# Nanobody contacts with a TIGR02444 family protein

The target was a TIGR02444 family protein from Gammaproteobacteria.

Target sequence: MNLWEFSLSVYGKSGVPDACLTLQNSHGLDVNLVLFCLWLATDSRCLAGAEVEEAIALSNAWRQKMISPLRALRTEMKEWPSEESVSAFSRRTDFEELRNKVKAVELEAERWQQQMLTSLVGRSQTSEDNNLRGFSASLDLIAAQSKSCERAWNESIVFIADAHSDDFGKKVRSVLSPFQSNR

Starting nanobody, numbered sequentially like the target: QVQLVESGGGSVQPGESLRLSCQASGRLSDINIVAWYRQAPGKQRELVARITSGGITDYGDSAWGRFTISRDNTRNTVYLQMTSLNVEDTAVYYCNGLKLESLTEMISVHYWGRGTQVTVSS

This is the structural model for those sequences.
Amino acid sequence: MNLWEFSLSVYGKSGVPDACLTLQNSHGLDVNLVLFCLWLATDSRCLAGAEVEEAIALSNAWRQKMISPLRALRTEMKEWPSEESVSAFSRRTDFEELRNKVKAVELEAERWQQQMLTSLVGRSQTSEDNNLRGFSASLDLIAAQSKSCERAWNESIVFIADAHSDDFGKKVRSVLSPFQSNR
Amino acid sequence: QVQLVESGGGSVQPGESLRLSCQASGRLSDINIVAWYRQAPGKQRELVARITSGGITDYGDSAWGRFTISRDNTRNTVYLQMTSLNVEDTAVYYCNGLKLESLTEMISVHYWGRGTQVTVSS
């Protein structure tokens, strides 16, 4: 299972889109980087800290240079047409078809981001991560850019892991749950 | 614009098999996830099975071990093979397609078929 198919397999399950939006909007986490770390963990693999930092940098640069501008264009096209634009475009369906092509390019750019992340894995030495400590360390690096230090996002991450499988969800819960001891 | 049309429903006796078909009017490859749902009289709609564009499957509790979902991109069709049917499987079966428009914004579009009736009675 590649990263894109992993993402689809969890996204289509009830509640996962909301869990992802919570990670992004409430905790400032990059959902693609979270999914990337979860995906490696499903195969008991992790990257060293330096390669995780490279994955973060690649994702930020690609989003800033490619995805965000395409999304902004698509959003602007929703607010067009004006009265002048209506006279220039005799068929609104033709304009919406053009906007649909921009949306498709944006989605392809998201697929490219995931391909760049998997290419990083292919040219790096991964470590065995049977106890998921490497996964937890990778989340810490990603979360270092978050406004929250309390790991309040753990429930959302476990929810996504459960959507992949009960066994995987149990493993992720185990590595994230040491703090359930109240101390 | 994608339309989904179900077929293959009908009346059968307990223990018999049926194969449902969900045919897409557009390219099935443009649909990221196809699922079968069912709704029995007086009950809420429930997931039966789903399949991703990459062939990853998942099953609801009521379907486990008895039903198989598959896709055929050359025929633009997703199938639900149902075996060992019982009276509790009587329902309208709906095909659902999910087309992802943005992963990071969590935007998708759902397409629904009109449904096909399956009736299991002795």
């Amino acid at each position: 299972m590649n990263l894109w198919e992993f993402s689809l397999s969890v996204y289509g399950k009830s509640g996962v889109p909301d869990a992802c939006l919570t990670l992004q909007n409430s905790h400032g986490l990059d959902v693609n980087l979270v999914l990337f770390c979860l995906w490696l963990a499903t195969d008991s693999r992790c990257l060293a800290g330096a390669e995780v930092e490279e994955a973060i940098a690649l994702s930020n640069a690609w989003r800033q240079k490619m995805i965000s501008p395409l999304r902004a264009l698509r959003t602007e096209m929703k607010e067009w047409p004006s009265e002048e634009s209506v006279s220039a475009f005799s068929r609104r369906t033709d304009f919406e078809e053009l906007r649909n092509k921009v949306k498709a390019v944006e989605l392809e750019a998201e697929r490219w981001q995931q391909q760049m992340l998997t290419s990083l894995v292919g040219r790096s030495q991964t470590s065995e991560d049977n106890n998921l400590r490497g996964f937890s360390a990778s989340l810490d690096l990603i979360a270092a850019q978050s406004k929250s230090c309390e790991r309040a996002w753990n429930e959302s991450i476990v929810f996504i892991a459960d959507a992949h499988s009960d066994d995987f969800g149990k493993k992720v819960r185990s590595v994230l749950s040491p703090f359930q001891s109240n101390r | 614009q994608v339309q989904l049309v179900e077929s293959g429903g009908g009346s059968v006796q307990p223990g018999e098999s049926l194969r449902l078909s969900c045919q897409a009017s557009g390219r099935l490859s443009d649909i990221n996830i196809v699922a079968w749902y069912r709704q029995a009289p007086g009950k809420q709609r429930e997931l039966v099975a789903r399949i991703t564009s990459g062939g990853i499957t998942d099953y609801g509790d009521s379907a486990w071990g008895r039903f198989t979902i598959s896709r055929d991109n050359t025929r633009n069709t997703v199938y639900l093979q149902m075996t060992s049917l019982n009276v509790e499987d009587t329902a309208v079966y709906y095909c659902n397609g999910l087309k992802l428009e943005s992963l990071t914004e969590m935007i998708s579009v759902h397409y629904w078929g009109r449904g096909t009736q399956v009736t299991v009675s002795s």

The structures and changes in binding described here were all predicted by computation, not measured.

## The charged contacts and the CDR3 loop

The first candidate carried R50Y and E105Y. The binder's R50, in CDR2, lay against the like-charged target K13, while E105, in CDR3, formed salt bridges with target R71 and R74. The result was a poorer predicted binder than the starting design, which remained the baseline. No reliable pose emerged, so the lost charge pairing was only a possible cause.

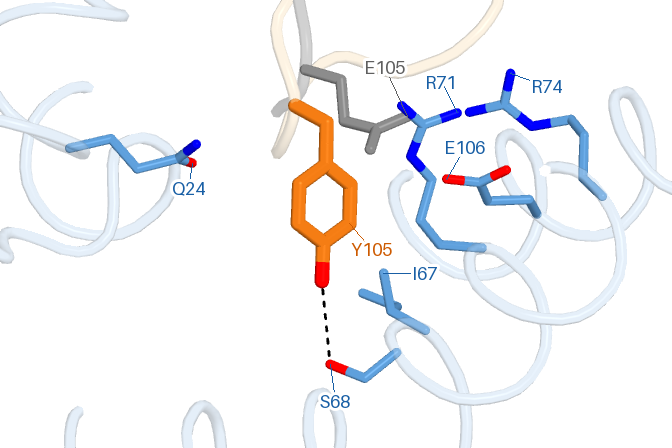
E105Y is shown near target R71, R74 and E106, with the old side chain gray, the new one orange and target residues blue. Only one of the repeated predictions is pictured each time, with dashes for its possible hydrogen bonds; the discussion ignores those that don't recur across predictions.

Next came S29D, L98I, L100I and T104S. S29 had no lasting contact, L98 rested on target Y11, and L100 on target W4, Y11 and L107. T104 hydrogen-bonded to target R71 and, through backbone, E110. This was a far better predicted binder and became the baseline. S104 added a side-chain hydrogen bond to target E110, although both isoleucines touched less and D29 stayed clear. Serine may have suited this polar site, but no replacement was tested alone.

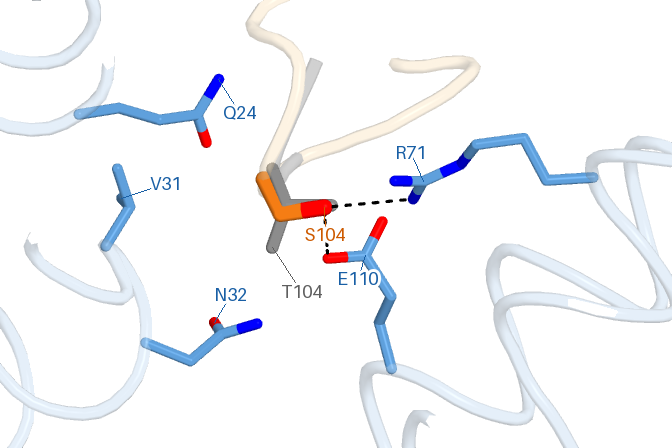
T104S is shown with target Q24, R71 and E110.

D30E, N32D, I100L and I107S followed. D30 had no steady partner, N32 leaned on target L8, I100 on target Y11, and I107 grazed target Y11 and R74. Neither a better nor a poorer predicted binder resulted, and the baseline stood. L100 regained target W4 and L107, and D32 still met target L8. The extra hydrophobic contact apparently brought little, unless other replacements offset it.

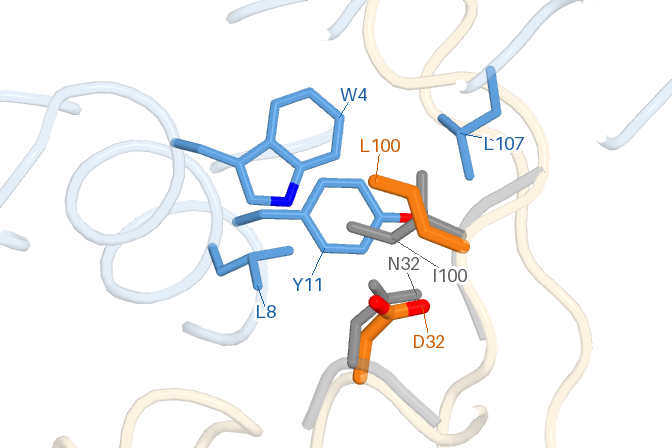
I100L and N32D are shown with target W4, L8, Y11 and L107.

L103F and E105F put rings into CDR3. The binder's L103 had nestled against target W4 and Y11, and E105 had paired with target R71 and R74. The candidate was a far poorer predicted binder. F103 reached target S7 and L35 as well, while F105 lay against target Q24 and R71 without salt bridges. Added nonpolar contact seemingly could not replace charge pairing, though crowding by F103 was also possible.

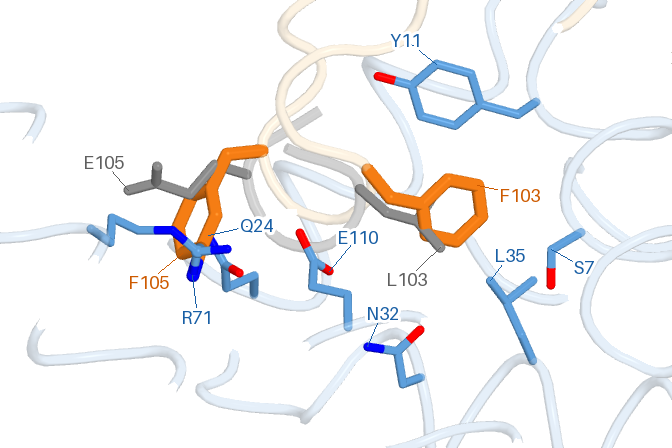
L103F and E105F are shown with target S7, Y11, Q24, L35 and R71.

Another candidate joined G54Y to E105Y. The backbone of G54, in CDR2, had hydrogen-bonded to target E5, and E105 held the target arginines. It proved a poorer predicted binder. Y54 touched target W4, E5 and L8 and bonded to R111, but the binder's T52 lost target E5 and Y105 made no salt bridges. Every aromatic at 105 had accompanied a setback, suggesting that the acid mattered.

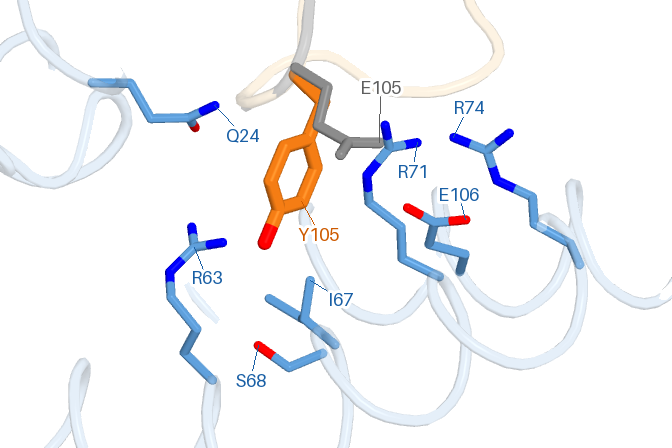
E105Y is shown with target Q24, R71 and R74.

## Around target Y11

I33A and M106Y altered two binder residues touching target Y11, with M106 also extending to target P17, C20 and L21. A far poorer predicted binder came out, with no dependable placement on the target. Alanine may have left a gap, or the rigid tyrosine may have fitted badly where flexible methionine had lain.

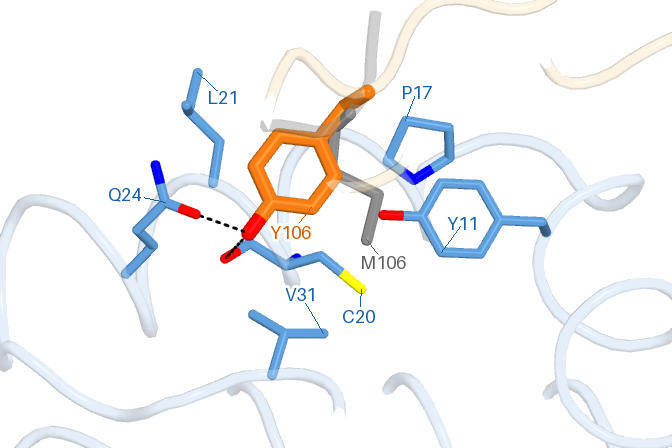
M106Y is shown with target Y11, P17, C20 and L21.

L103R was then paired with S108V. L103 had sat against target W4 and Y11, and the hydroxyl of S108 had hydrogen-bonded to target Y11. This candidate was a far poorer predicted binder. Its pose was uncertain, but placing a charge among aromatic rings and removing a bonding hydroxyl were both plausible costs.

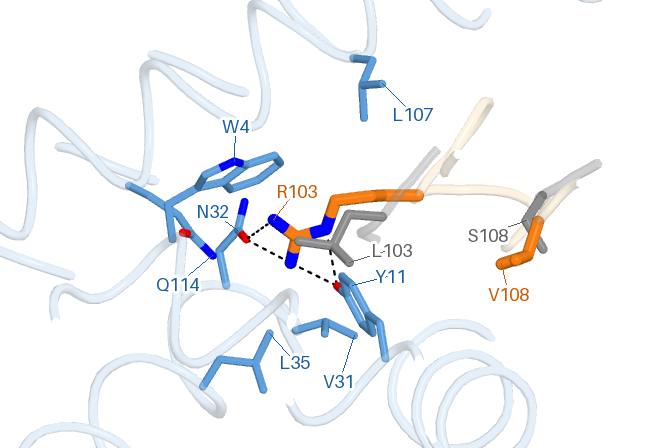
L103R and S108V are shown with target W4, Y11 and L35.

The next replacements were D58E, I100F, S104H and M106F. D58 had a salt bridge to target K13, I100 and M106 flanked target Y11, and S104 bonded to target R71 and E110. Together they made a far poorer predicted binder that could not be placed with confidence. Every side chain had grown, so crowding was a reasonable guess.

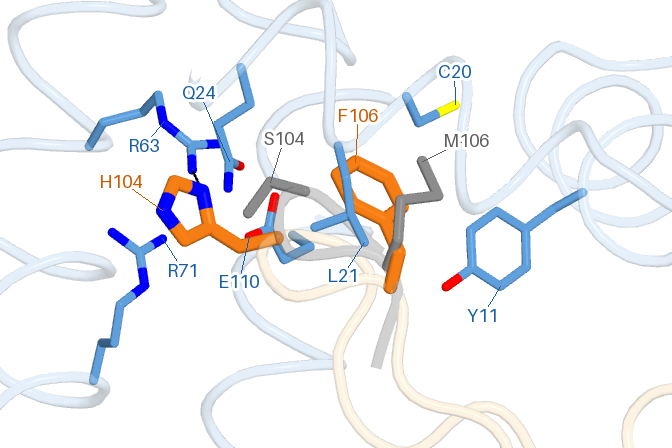
M106F and S104H are shown with target Y11, C20, L21, R71 and E110.

E101S and S108Y changed the binder's salt-bridge partner for target K103 and its hydrogen-bond partner for target Y11. The outcome was a far poorer predicted binder. S101 kept only a hydrogen bond to the lysine, and Y108 touched target Y11 and P17 without bonding. The binder's S102 also lost target R71 and E110, suggesting a disturbance that spread along the loop.

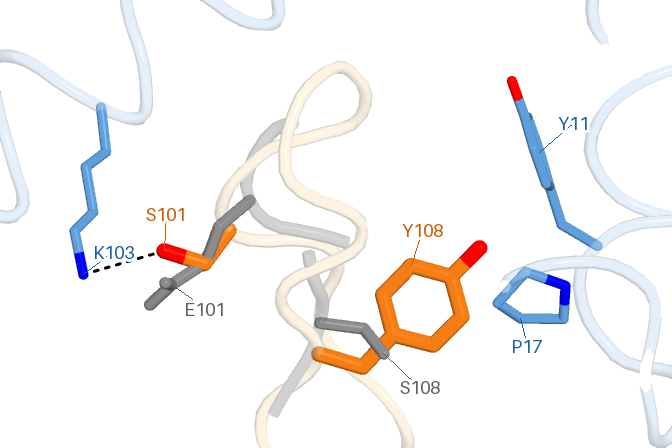
E101S and S108Y are shown with target Y11, P17 and K103.

## The target's N-terminal segment and the CDR3 backbone

N32D returned, now with I56T. The binder's N32 had touched target L8, and I56 had rested on target M1. This pair gave a better predicted binder and was carried forward as the baseline. D32 kept its contact, while T56 gained a hydrogen bond to target E5, although S102 lost one to target R71. Threonine, branched like isoleucine but able to bond to a carboxylate, was the likelier contributor, since N32D had appeared earlier without net benefit.

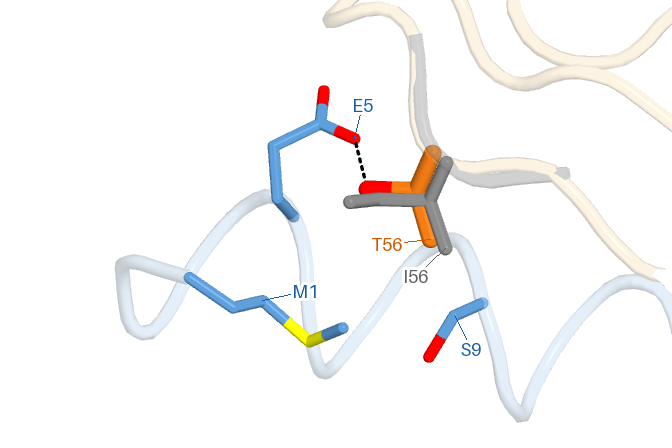
I56T is shown with target M1, E5 and S9.

I31F, I107S and H110D came next. The binder's I31 and H110 had no persistent contacts, and I107 only brushed target Y11 and R74. The candidate was a better predicted binder and took over as the baseline. F31 and D110 stayed clear, but S107 made a backbone hydrogen bond to target Y11, and R50 bonded to the backbone of target L8 and Y11. The loops may have settled more favorably. I107S had not formed that bond in its earlier combination, so context probably mattered.

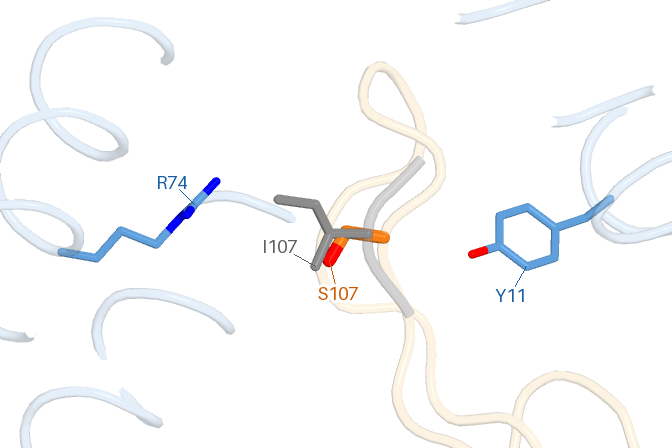
I107S is shown with target Y11 and R74.

T52F, T56N, I100R and S102L spanned CDR2 and CDR3. Both threonines had bonded to target E5, I100 touched target Y11, and S102 was again bonding to target R71 as well as E110. This produced a far poorer predicted binder with no trustworthy pose. Stripping hydroxyls from polar sites and putting a charge at a hydrophobic one could each have contributed.

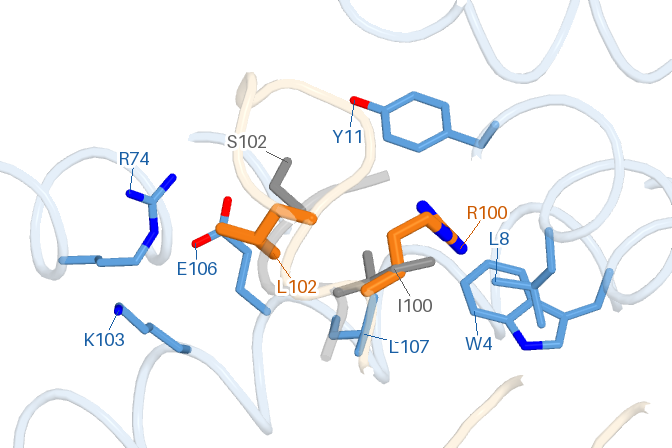
S102L and I100R are shown with target W4, Y11, K103 and L107.

A further candidate combined I33L, R50Y, L103V and S107N. I33 touched target Y11, R50 and S107 made backbone-mediated bonds around it, and L103 now contacted target W4, S7, Y11 and L35. It was a far poorer predicted binder. Of that patch, V103 reached only W4, and Y50 moved to target S9 and K13. L33 left target Y11 and N107 merely skimmed it, so a looser hold on this tyrosine probably explained much of the loss.

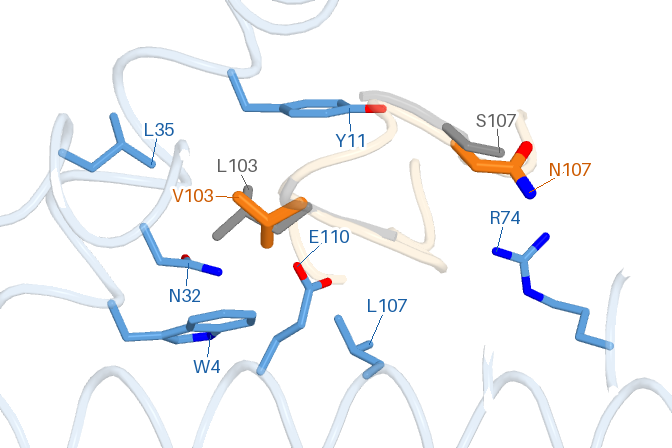
L103V and S107N are shown with target W4, Y11, L35 and R74.

## The polar network at target R71 and E110

R50K, D58E, S104G and S107P were tried together. R50 bonded to the target backbone, D58 paired with target K13, S104 bonded to target R71 and E110, and the backbone of S107 met target Y11. They yielded a far poorer predicted binder whose position was unresolved. Although charges were preserved, lysine lacks arginine's broad bonding group, glycine has no hydroxyl, and proline has no backbone NH. Any of these might have mattered.

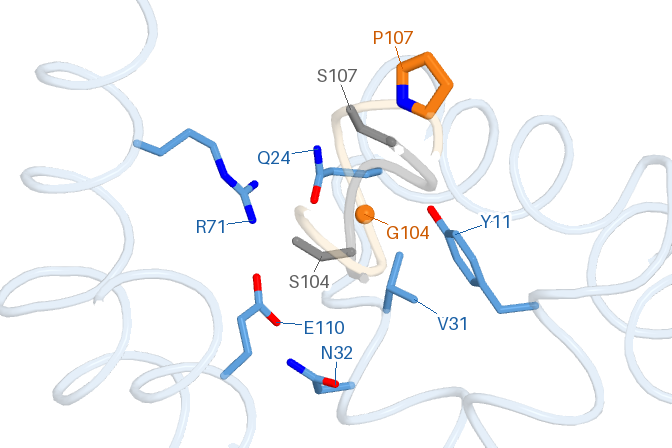
S104G and S107P are shown with target Y11, R71 and E110.

E101D, S102R, S104D and S108N all fell within CDR3. E101 had paired with target K103, S102 and S104 with target R71 and E110, and S108 with target Y11. Here the candidate was a far poorer predicted binder, and its pose shifted. D101 kept its salt bridge, but R102 turned toward target W4 and Y11, D104 paired with target R74, and N108 hardly reached target Y11. Hydroxyls, which both donate and accept hydrogen bonds, may have served an arginine and a glutamate together better than charged groups could.

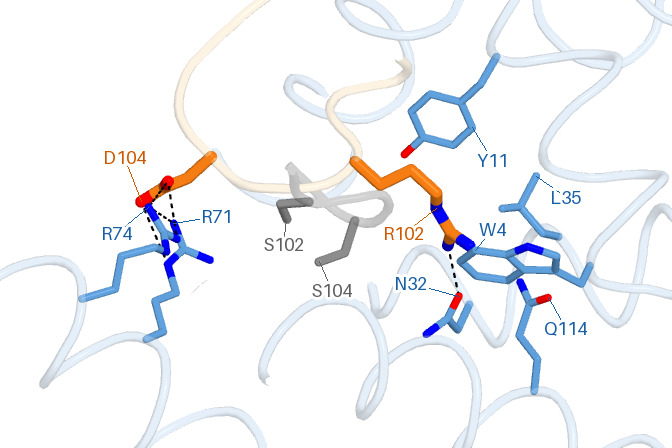
S102R and S104D are shown with target W4, Y11, R71 and R74.

D32S accompanied S108V in the next candidate. D32 by then only grazed target L8, whereas S108 still bonded to target Y11. A far poorer predicted binder resulted, without a credible pose. Valine, tyrosine and asparagine at 108 had all appeared in poorer candidates, pointing to the small hydroxyl side chain as important, though never in isolation.

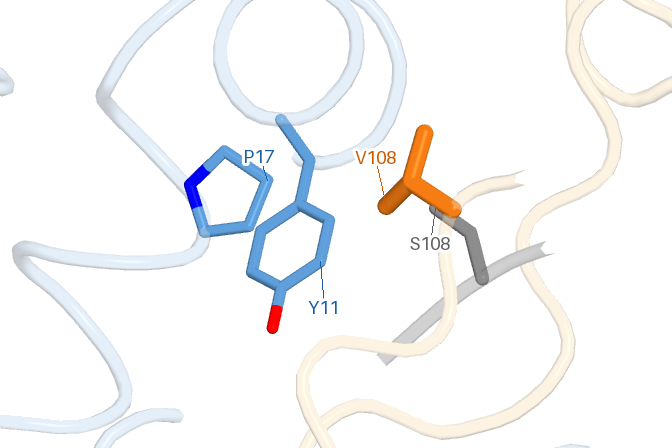
S108V is shown with target Y11 and P17.

R50M, T56N, S104P and M106Y were also combined. R50 had bonded to the target backbone, T56 to target E5, and S104 to target R71 and E110, while M106 lay across target Y11, P17 and C20. This was a far poorer predicted binder. N56 retained a bond to target E5, but M50 and P104 made only packing contacts, and Y106 missed target C20. The binder's I33 and I100 also left target Y11. Lost hydrogen bonds and loosened packing probably acted together.

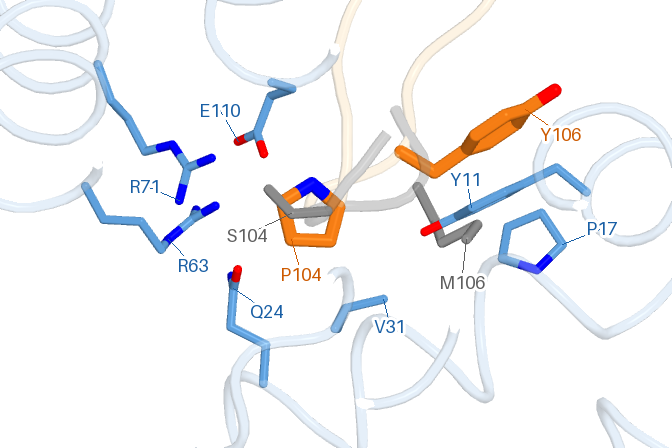
S104P and M106Y are shown with target Y11, P17, Q24, R71 and E110.

## What the target favored

The best design carried S29D, I31F, N32D, I56T, L98I, L100I, T104S, I107S and H110D. It was a far better predicted binder than the start, with a confidently modelled interface.

Final sequence: QVQLVESGGGSVQPGESLRLSCQASGRLDDFDIVAWYRQAPGKQRELVARITSGGTTDYGDSAWGRFTISRDNTRNTVYLQMTSLNVEDTAVYYCNGIKIESLSEMSSVDYWGRGTQVTVSS

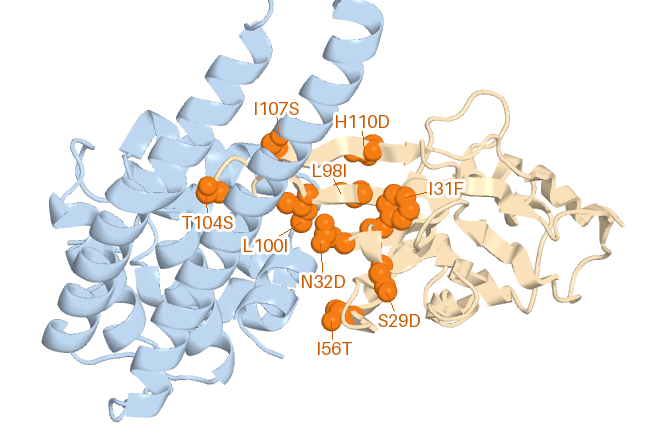
The final complex is shown with the target pale blue, the binder pale orange and side chains that differ from the start as orange spheres.

Because replacements always came in groups, each preference was an inference. The predictions favored surrounding target Y11 with aliphatic side chains: isoleucine at binder position 33, isoleucine or leucine at 100, leucine at 103 and methionine at 106. Serines at 107 and 108 supplied backbone and side-chain hydrogen bonds to the same tyrosine.

At the polar sites, the predictions favored serines at binder positions 102 and 104 for target R71 and E110, and threonines at 52 and 56, with glycine at 54, for target E5. Binder E101, E105 and D58 paired with target K103, the R71 and R74 pair, and K13, respectively. Arginine at binder position 50 reached the target backbone despite a nearby like charge.

The predictions disfavored aromatic rings at these contact positions, positive charges in the hydrophobic patch, and any trade of a salt bridge or well-placed hydroxyl for extra bulk.